The starting design is a 63-residue helical minibinder against a phage tail assembly chaperone-like domain-containing protein from Pseudomonas. It lays its first and third helices against one helix of the target, with the first also reaching a neighbouring strand.

Target sequence: MAIFYHLPSRSFLDTAIYSAKSIPTDAVEITRAEQMLLLAGEARGQDIAIGDNGRPALVDPAPDPGAIANQERWWRDEELERVKWLRERHRDELELGISLSLTTAQYSELLAYMQQLRDWPQSANFPDTAHRPVEPSWIAEQEDV

Starting binder: MSERDRRHHAKFLAFLLRLNKDDEEIRRKIPRLSLEDAKTVVITYAETGDLDIVRAVIRELVQ

Predicted structure:
Amino acid sequence: MAIFYHLPSRSFLDTAIYSAKSIPTDAVEITRAEQMLLLAGEARGQDIAIGDNGRPALVDPAPDPGAIANQERWWRDEELERVKWLRERHRDELELGISLSLTTAQYSELLAYMQQLRDWPQSANFPDTAHRPVEPSWIAEQEDV
Amino acid sequence: MSERDRRHHAKFLAFLLRLNKDDEEIRRKIPRLSLEDAKTVVITYAETGDLDIVRAVIRELVQ
Repeated sequence: MAIFYHLPSRSFLDTAIYSAKSIPTDAVEITRAEQMLLLAGEARGQDIAIGDNGRPALVDPAPDPGAIANQERWWRDEELERVKWLRERHRDELELGISLSLTTAQYSELLAYMQQLRDWPQSANFPDTAHRPVEPSWIAEQEDV
Repeated sequence: MSERDRRHHAKFLAFLLRLNKDDEEIRRKIPRLSLEDAKTVVITYAETGDLDIVRAVIRELVQ
């Protein structure tokens, strides 16, 4: 009785159940102990690949592209919310006719940053975090007291 | 459920059925295991090597 791993079908094949003719020629014979390690690794969230020695081995899964994109949408939403109070304060100060906390240039930069954030999911480099919109440097100095 | 998840679920159940070929009660419970419960059982056997513990866990998970 022999056990095989067949990477293309991602299957364990056992000659006690399947005829030897049904075992693909590219399947790799493994021991029961190897099968257990591979199964436990899959149960823990790893994947099976063929290692440099031609034998099945555990590898960590590649990040899911859809999950990366969703994380970037969530980051964008959080960033918009984090800076929104600056826009609201500026609008309130204008309506009340009191001293403005932001200069005209700073307010323009804020609005441009917020628009870049809204546009982030449609940009050519989305979801690459290295190409995120860059906040104006002065935003980090602002505190809501 | 993803295709990867369905494939893994089927592999775990097939392994557990083979492991418990001599226990009809346990074999009737195995197909009722969720993916997450099947993972727990496979890991339990990998860590303990103890079929009595595996069967006790299956009975707890599938009432």

On binder helix 1, Phe12 covers target Leu39, Glu42 and Ala43, while Phe15 rests on target Gln35, Met36 and Leu39. Polar residues surround them: binder Arg4, Lys11 and Arg18 form salt bridges with target Asp47, Glu42 and Asp14 respectively, binder His8 hydrogen-bonds to target Glu42, and binder Arg7 lies against target Arg10. On helix 3, Lys39, Val42, Ile43, Tyr45 and Ala46 line the target helix from Met36 to Arg44, and binder Glu47 pairs with that arginine.

All structures and outcomes here reflect how a prediction model sees the interface, and none was measured. Each design mutates the parent, meaning the best design so far, and is ranked against it.

## Design 1: Arg18→Tyr

Arg18→Tyr, on helix 1, ranks higher than the starting design. The arginine makes a salt bridge with target Asp14, but it also puts a positive charge close to target Arg32. Tyrosine gives up the bridge and lies against Arg32 instead, so a likely repulsion is replaced by a neutral ring, a good partner for arginine. Helix 3 adjusts too: Val42 trades target Ala43 for Ala40, and Ala46 eases off target Met36. Tyr18 is carried forward.

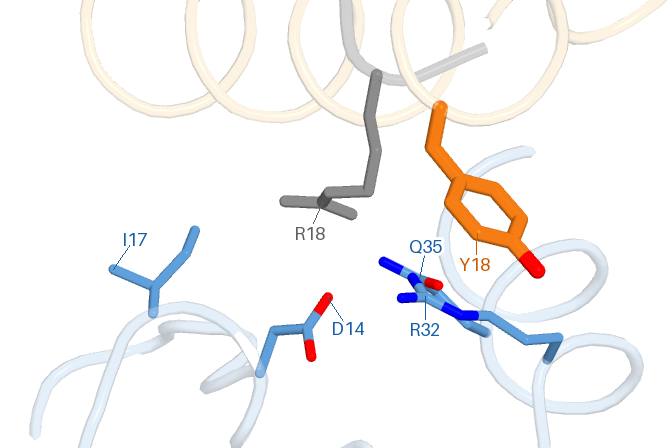
Arg18→Tyr, with the old side chain in gray, the new one in orange and target Asp14, Ile17, Arg32 and Gln35 in blue. The close-ups each come from a single predicted structure, whose polar contacts are dashed; only those that persist from model to model count as bonds in the text.

## Design 2: Lys11→Asn

With Lys11→Asn, also on helix 1, predicted binding is improved. Both residues hydrogen-bond to the backbone of target Arg10 and touch target Phe12, but asparagine loses the lysine's contact with target Leu39 and its salt bridge to target Glu42. A short amide may fit against the target strand at less cost than a long, flexible, charged side chain. This design becomes the parent.

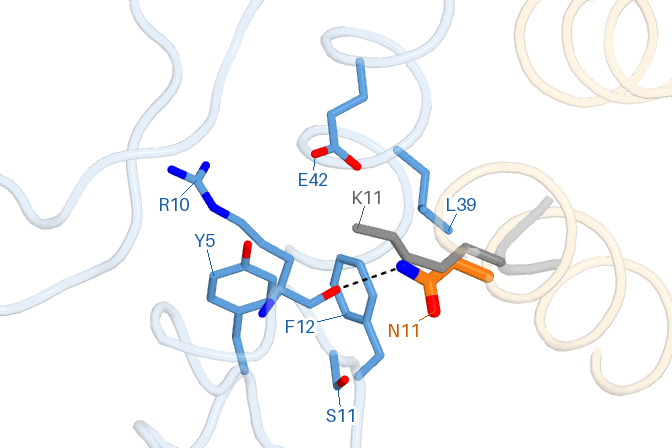
Lys11→Asn among target residues including Arg10, Phe12, Leu39 and Glu42.

## Design 3: Asn11→Leu

Asn11→Leu ranks far lower. Leucine still meets target Phe12, but its side chain cannot hydrogen-bond to the backbone of target Arg10. Binder Arg7 picks up a bond to that backbone without rescuing the design. A branched hydrocarbon is probably a poor neighbour for the strand's polar groups, and Asn11 stays.

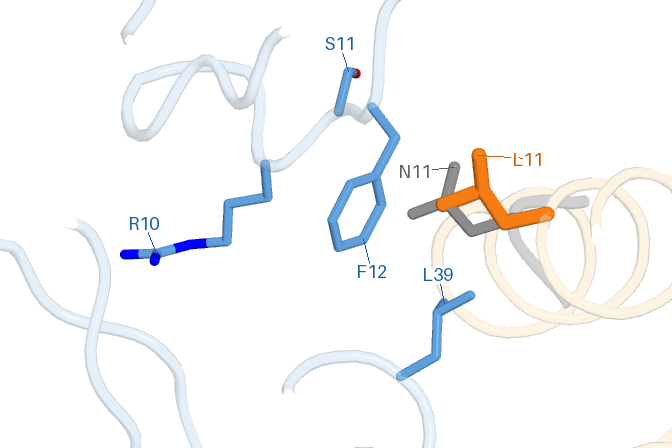
Asn11→Leu beside target Arg10, Ser11, Phe12 and Leu39.

## Design 4: Ala46→Ser

On helix 3, Ala46→Ser leaves predicted binding essentially unchanged. The alanine only grazes target Met36, Ala40 and Arg44, whereas serine forms a hydrogen bond with Arg44. That bond may be worth little more than the bonds both groups would otherwise make with water. The parent keeps Ala46.

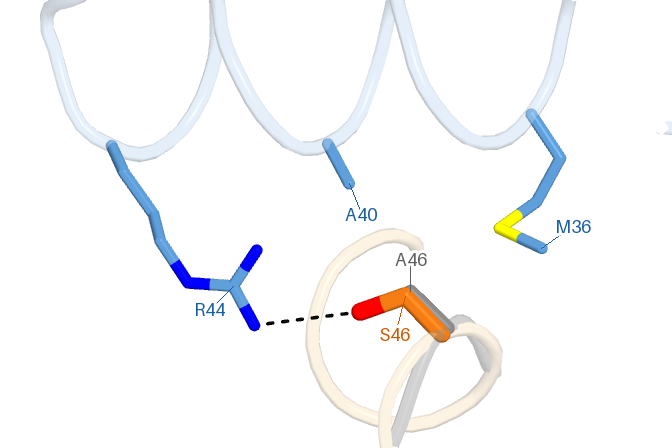
Ala46→Ser with target Met36, Ala40 and Arg44.

## Design 5: Ala46→Leu

Ala46→Leu sharply reduces predicted binding. Where alanine sits lightly against the target helix, leucine leaves the binder without a reliable placement, so there are no new contacts to interpret. Since serine is tolerated, the likely problem is size: a residue that makes little contact does not necessarily have room to grow. The mutation is dropped.

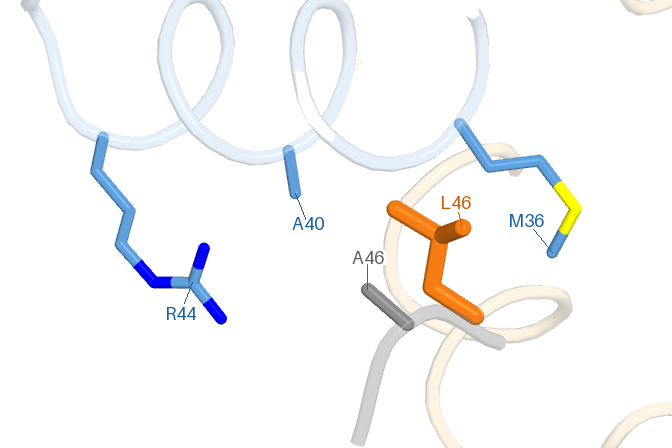
Ala46→Leu near target Met36, Ala40 and Arg44.

## Design 6: Tyr18→Met

The Tyr18→Met design ranks lower than the parent. Methionine lies against target Arg32, as tyrosine does, so the difference may be in the quality of that contact. A flexible thioether lacks the broad, flat face that a ring offers to a guanidinium group. Tyr18 is retained.

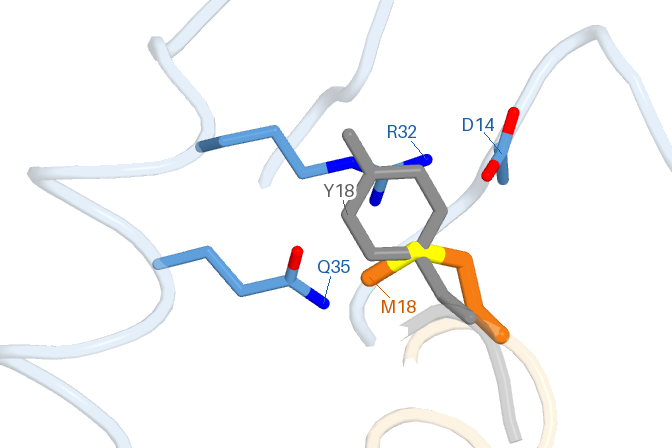
Tyr18→Met alongside target Asp14, Arg32 and Gln35.

## Design 7: Tyr18→Gln

Tyr18→Gln reduces predicted binding. Glutamine only brushes target Asp14 and Arg32, and a renewed contact between binder Ala46 and target Met36 does not make up for the lost packing. Together with methionine, this suggests that being uncharged is only part of what suits tyrosine here, and that the ring itself contributes. The parent stands.

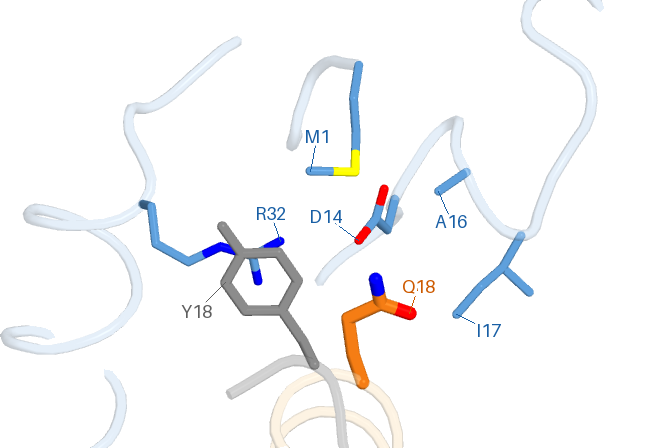
Tyr18→Gln with nearby target residues including Asp14, Ile17 and Arg32.

## Design 8: Tyr45→Phe

Tyr45→Phe, which removes a hydroxyl from helix 3, ranks lower. Either ring rests on target Met36, and the hydroxyl has no evident hydrogen-bond partner on the target, so the contacts do not explain the drop. Tyr45 stays.

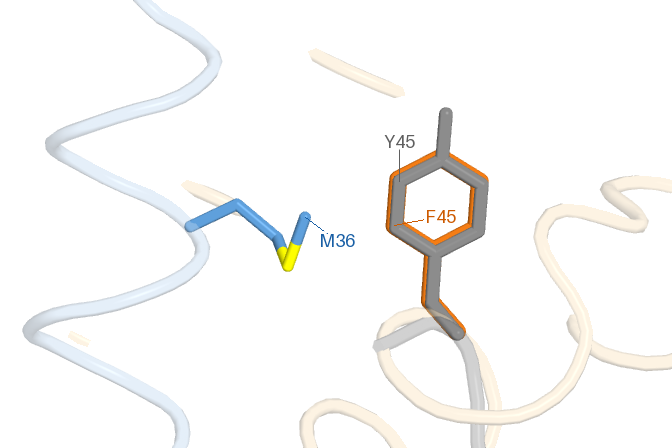
Tyr45→Phe next to target Met36.

## Design 9: Ile43→Tyr

With Ile43→Tyr, predicted binding is greatly reduced. In the parent, this helix 3 isoleucine fits against target Ala43 and Arg44; with tyrosine, the model cannot settle on how the binder docks. The helices probably approach too closely here to admit a long, rigid ring. Ile43 is kept.

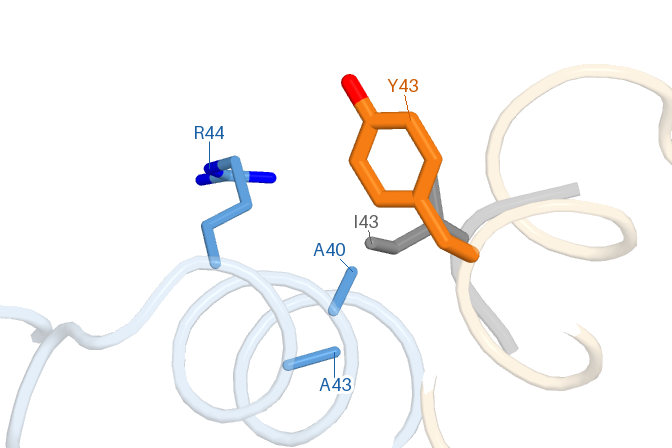
Ile43→Tyr with target Ala40, Ala43 and Arg44.

## Design 10: Phe15→His

Phe15→His, on helix 1, ranks lower. Phenylalanine spans target Gln35, Met36 and Leu39, while histidine keeps Met36 and Leu39 but loses Gln35. The smaller, more polar ring seems to cover this largely hydrophobic patch less well, and the parent keeps Phe15.

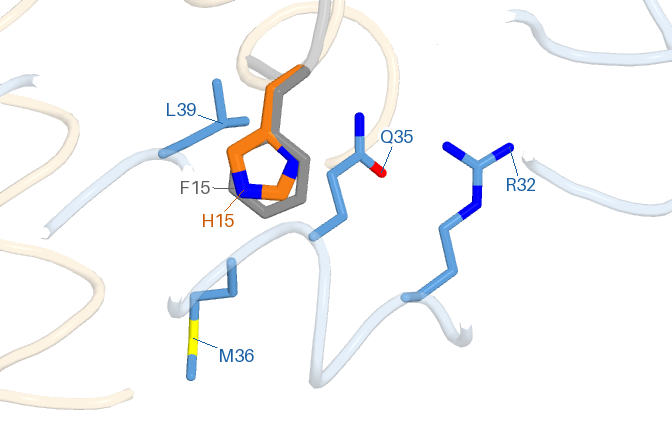
Phe15→His facing target Arg32, Gln35, Met36 and Leu39.

## Design 11: Phe15→Gln

Phe15→Gln ranks far below the parent. Glutamine gains a hydrogen bond to target Gln35 and still touches target Leu39, but loses target Met36. The effect spreads, as binder Asn11 comes off target Phe12 and binder Val42 off target Ala40. This suggests that the phenyl ring helps seat both helices, a job that a polar contact cannot take over. The mutation is discarded.

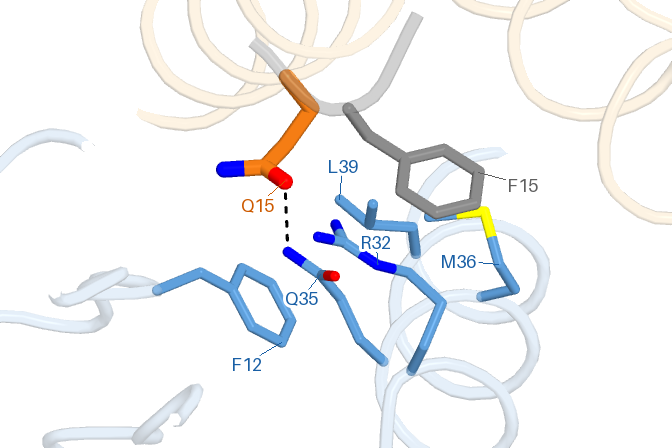
Phe15→Gln with target Phe12, Arg32, Gln35, Met36 and Leu39.

## Design 12: Asn11→Tyr

Asn11→Tyr brings a large reduction in predicted binding. Tyrosine touches target Phe12 but lacks the hydrogen bond to the backbone of target Arg10. In addition, binder His8, one helical turn away, loses both its hydrogen bond and its packing with target Glu42. The bulky ring appears to disturb the seating of this stretch of helix 1, so Asn11 remains.

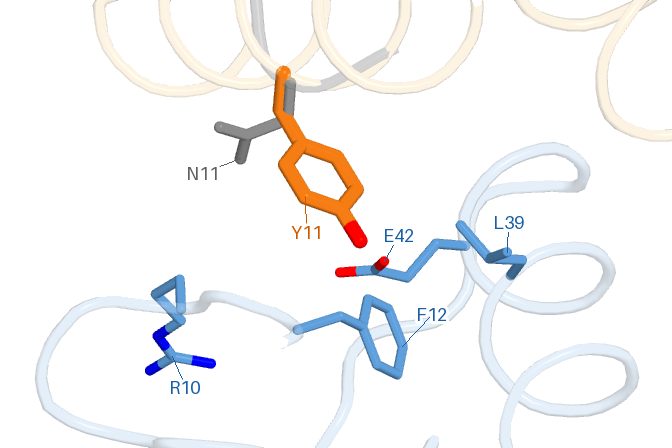
Asn11→Tyr, with the old binder laid onto the new pose, beside target Arg10, Phe12, Leu39 and Glu42.

## Design 13: Val42→Ala

The Val42→Ala design ranks much lower. From helix 3, valine reaches target Leu39 and Ala40, whereas alanine makes no consistent contact with the target. Removing the two methyl groups probably leaves a gap in the hydrophobic middle of the interface. Val42 is kept.

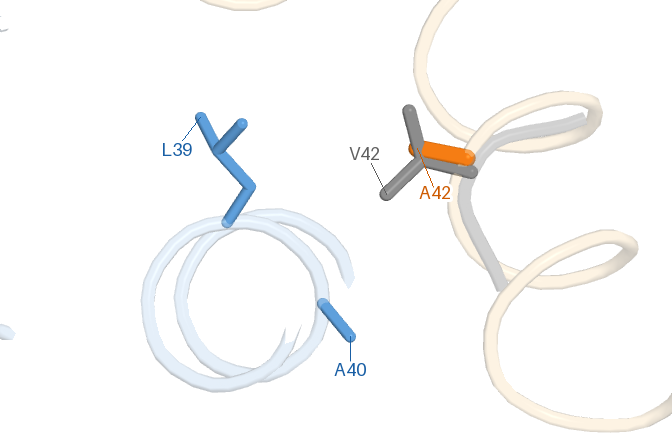
Val42→Ala opposite target Leu39 and Ala40.

## Design 14: Glu47→Asp

After Glu47→Asp, predicted binding is about the same. The shorter acid still forms the salt bridge from helix 3 to target Arg44, perhaps because the arginine is flexible enough to meet either length. With nothing gained, the parent keeps Glu47.

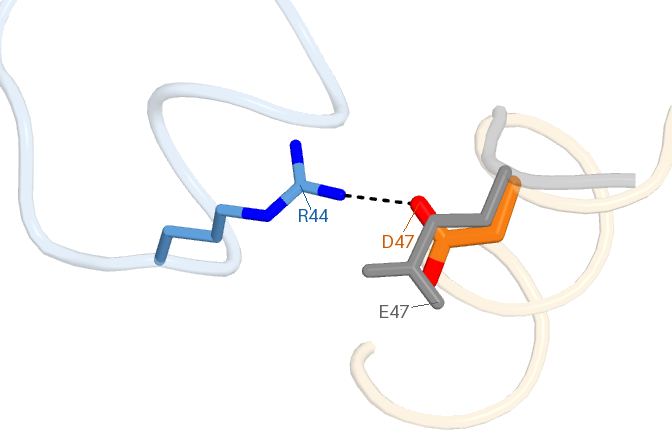
Binder Glu47→Asp with target Arg44.

## Design 15: Lys39→Phe

Lys39→Phe, on helix 3, ranks far lower. Both side chains contact target Ala43, but over on helix 1, His8 no longer rests against target Glu42. A rigid ring may shift the binder where a pliable lysine does not, although these contact changes hardly account for so large a drop. Lys39 stays.

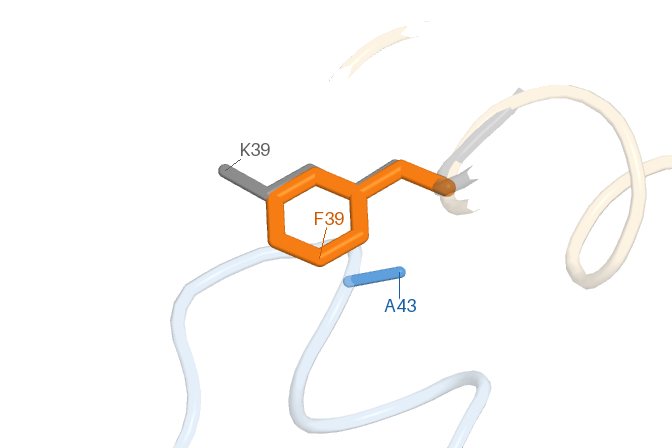
Lys39→Phe beside target Ala43.

## Design 16: Glu47→Ala

Glu47→Ala ranks about level with the parent. Alanine loses the salt bridge to target Arg44 and makes no lasting contact in its place. Since glutamate, aspartate and alanine all fare alike, the bridge appears to add little, as is common for ion pairs exposed to water. The parent is unchanged.

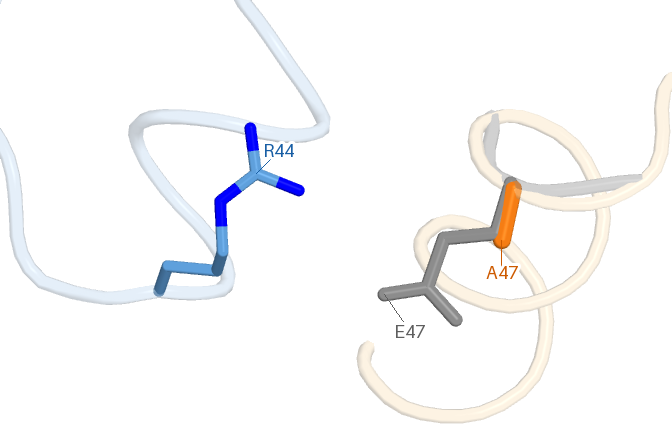
Glu47→Ala near target Arg44.

## Design 17: Ile43→Phe

Ile43→Phe greatly reduces predicted binding. The isoleucine's fit against target Ala43 and Arg44 gives way to an uncertain docking arrangement, just as with tyrosine. The tyrosine hydroxyl is therefore unlikely to be the cause, and the shared aromatic bulk is the better explanation. Ile43 remains.

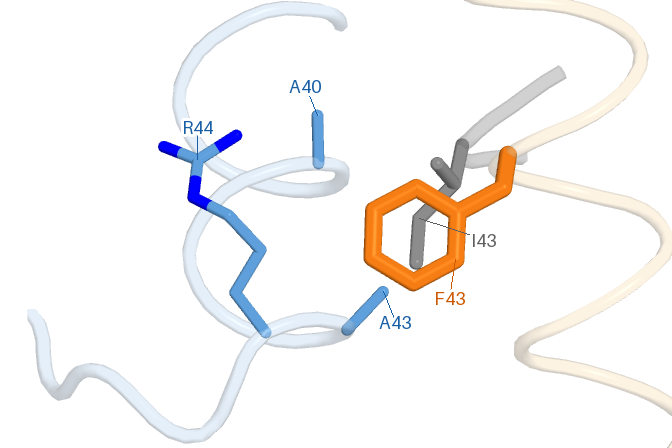
Ile43→Phe alongside target Ala40, Ala43 and Arg44.

## Design 18: Asn11→Ser

With Asn11→Ser, predicted binding is roughly unchanged. Serine keeps the contact with target Phe12 but does not make the hydrogen bond to the backbone of target Arg10. Losing that bond thus cannot by itself explain the leucine and tyrosine results. A preference for a small, polar side chain fits every residue tried here, including the original lysine. Asn11 stays in the parent.

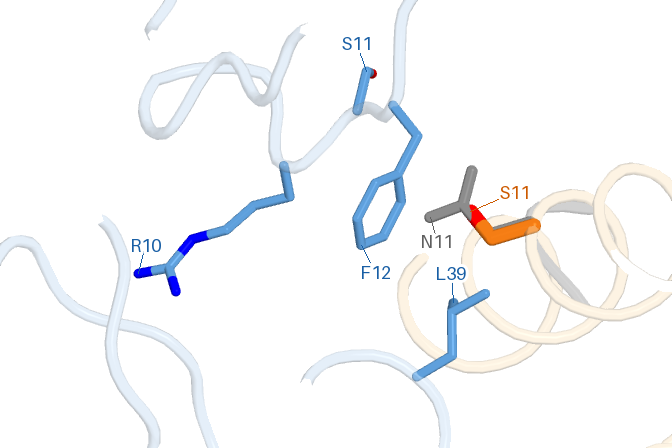
Asn11→Ser with target Arg10, Ser11, Phe12 and Leu39.

## Design 19: His8→Arg

His8→Arg, on helix 1, ranks higher. Histidine touches and hydrogen-bonds to target Glu42, while arginine forms salt bridges with both target Glu42 and target Asp47. Its longer reach and dependable positive charge probably suit this acidic patch. Binder Arg4 also settles against target Arg10, bringing like charges close without cancelling the gain. Arg8 is carried forward.

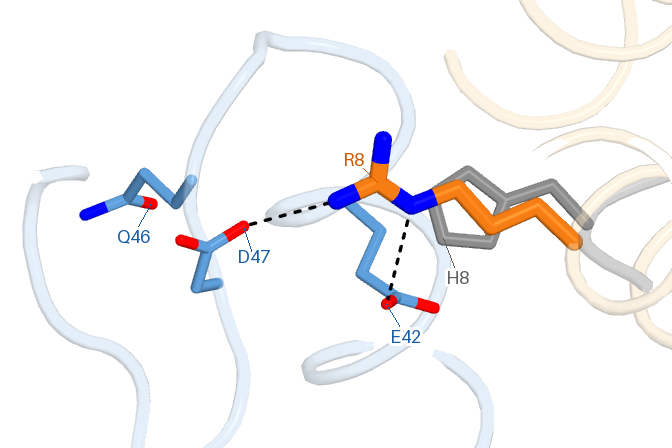
His8→Arg facing target Glu42, Gln46 and Asp47.

## The resulting binder

Design 19 is the best overall. It combines Arg18→Tyr, Lys11→Asn and His8→Arg, all on helix 1, ranks far higher than the starting design and has a confidently predicted interface.

Final binder: MSERDRRRHANFLAFLLYLNKDDEEIRRKIPRLSLEDAKTVVITYAETGDLDIVRAVIRELVQ

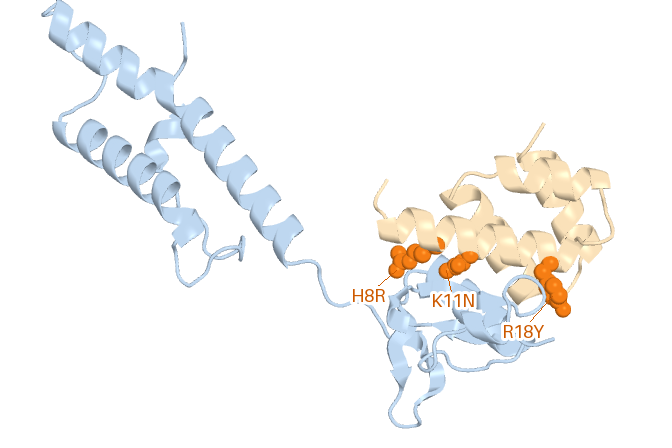
The whole final complex, with the target in pale blue, the binder in pale orange and the side chains that differ from the start as orange spheres.

## What this target wants

The predictions favor a closely fitted hydrophobic centre over target Met36, Leu39, Ala40 and Ala43. On the binder, that means a nonpolar ring at position 15, branched aliphatic residues such as Val42 and Ile43, and tyrosine over phenylalanine at 45. Binder Phe12 sits in this centre too, though its contribution is untested.

Around the centre, they favor an aromatic residue at binder position 18 against target Arg32, a small polar residue at 11 beside the target strand, and arginine at 8 to reach target Glu42 and Asp47. Binder position 46 does best kept small, while 47 accepts either acid or alanine.

The binder mutations to avoid are aromatic rings at 43, phenylalanine at 39, leucine at 46, bulky hydrophobic residues at 11, polar replacements at 15 and trimming 42 to alanine. Salt bridges need judging by site: predicted binding improves with new ones at position 8, but also with mutations that give them up at 11 and 18, where the side chain's fit to its neighbours seems to matter more.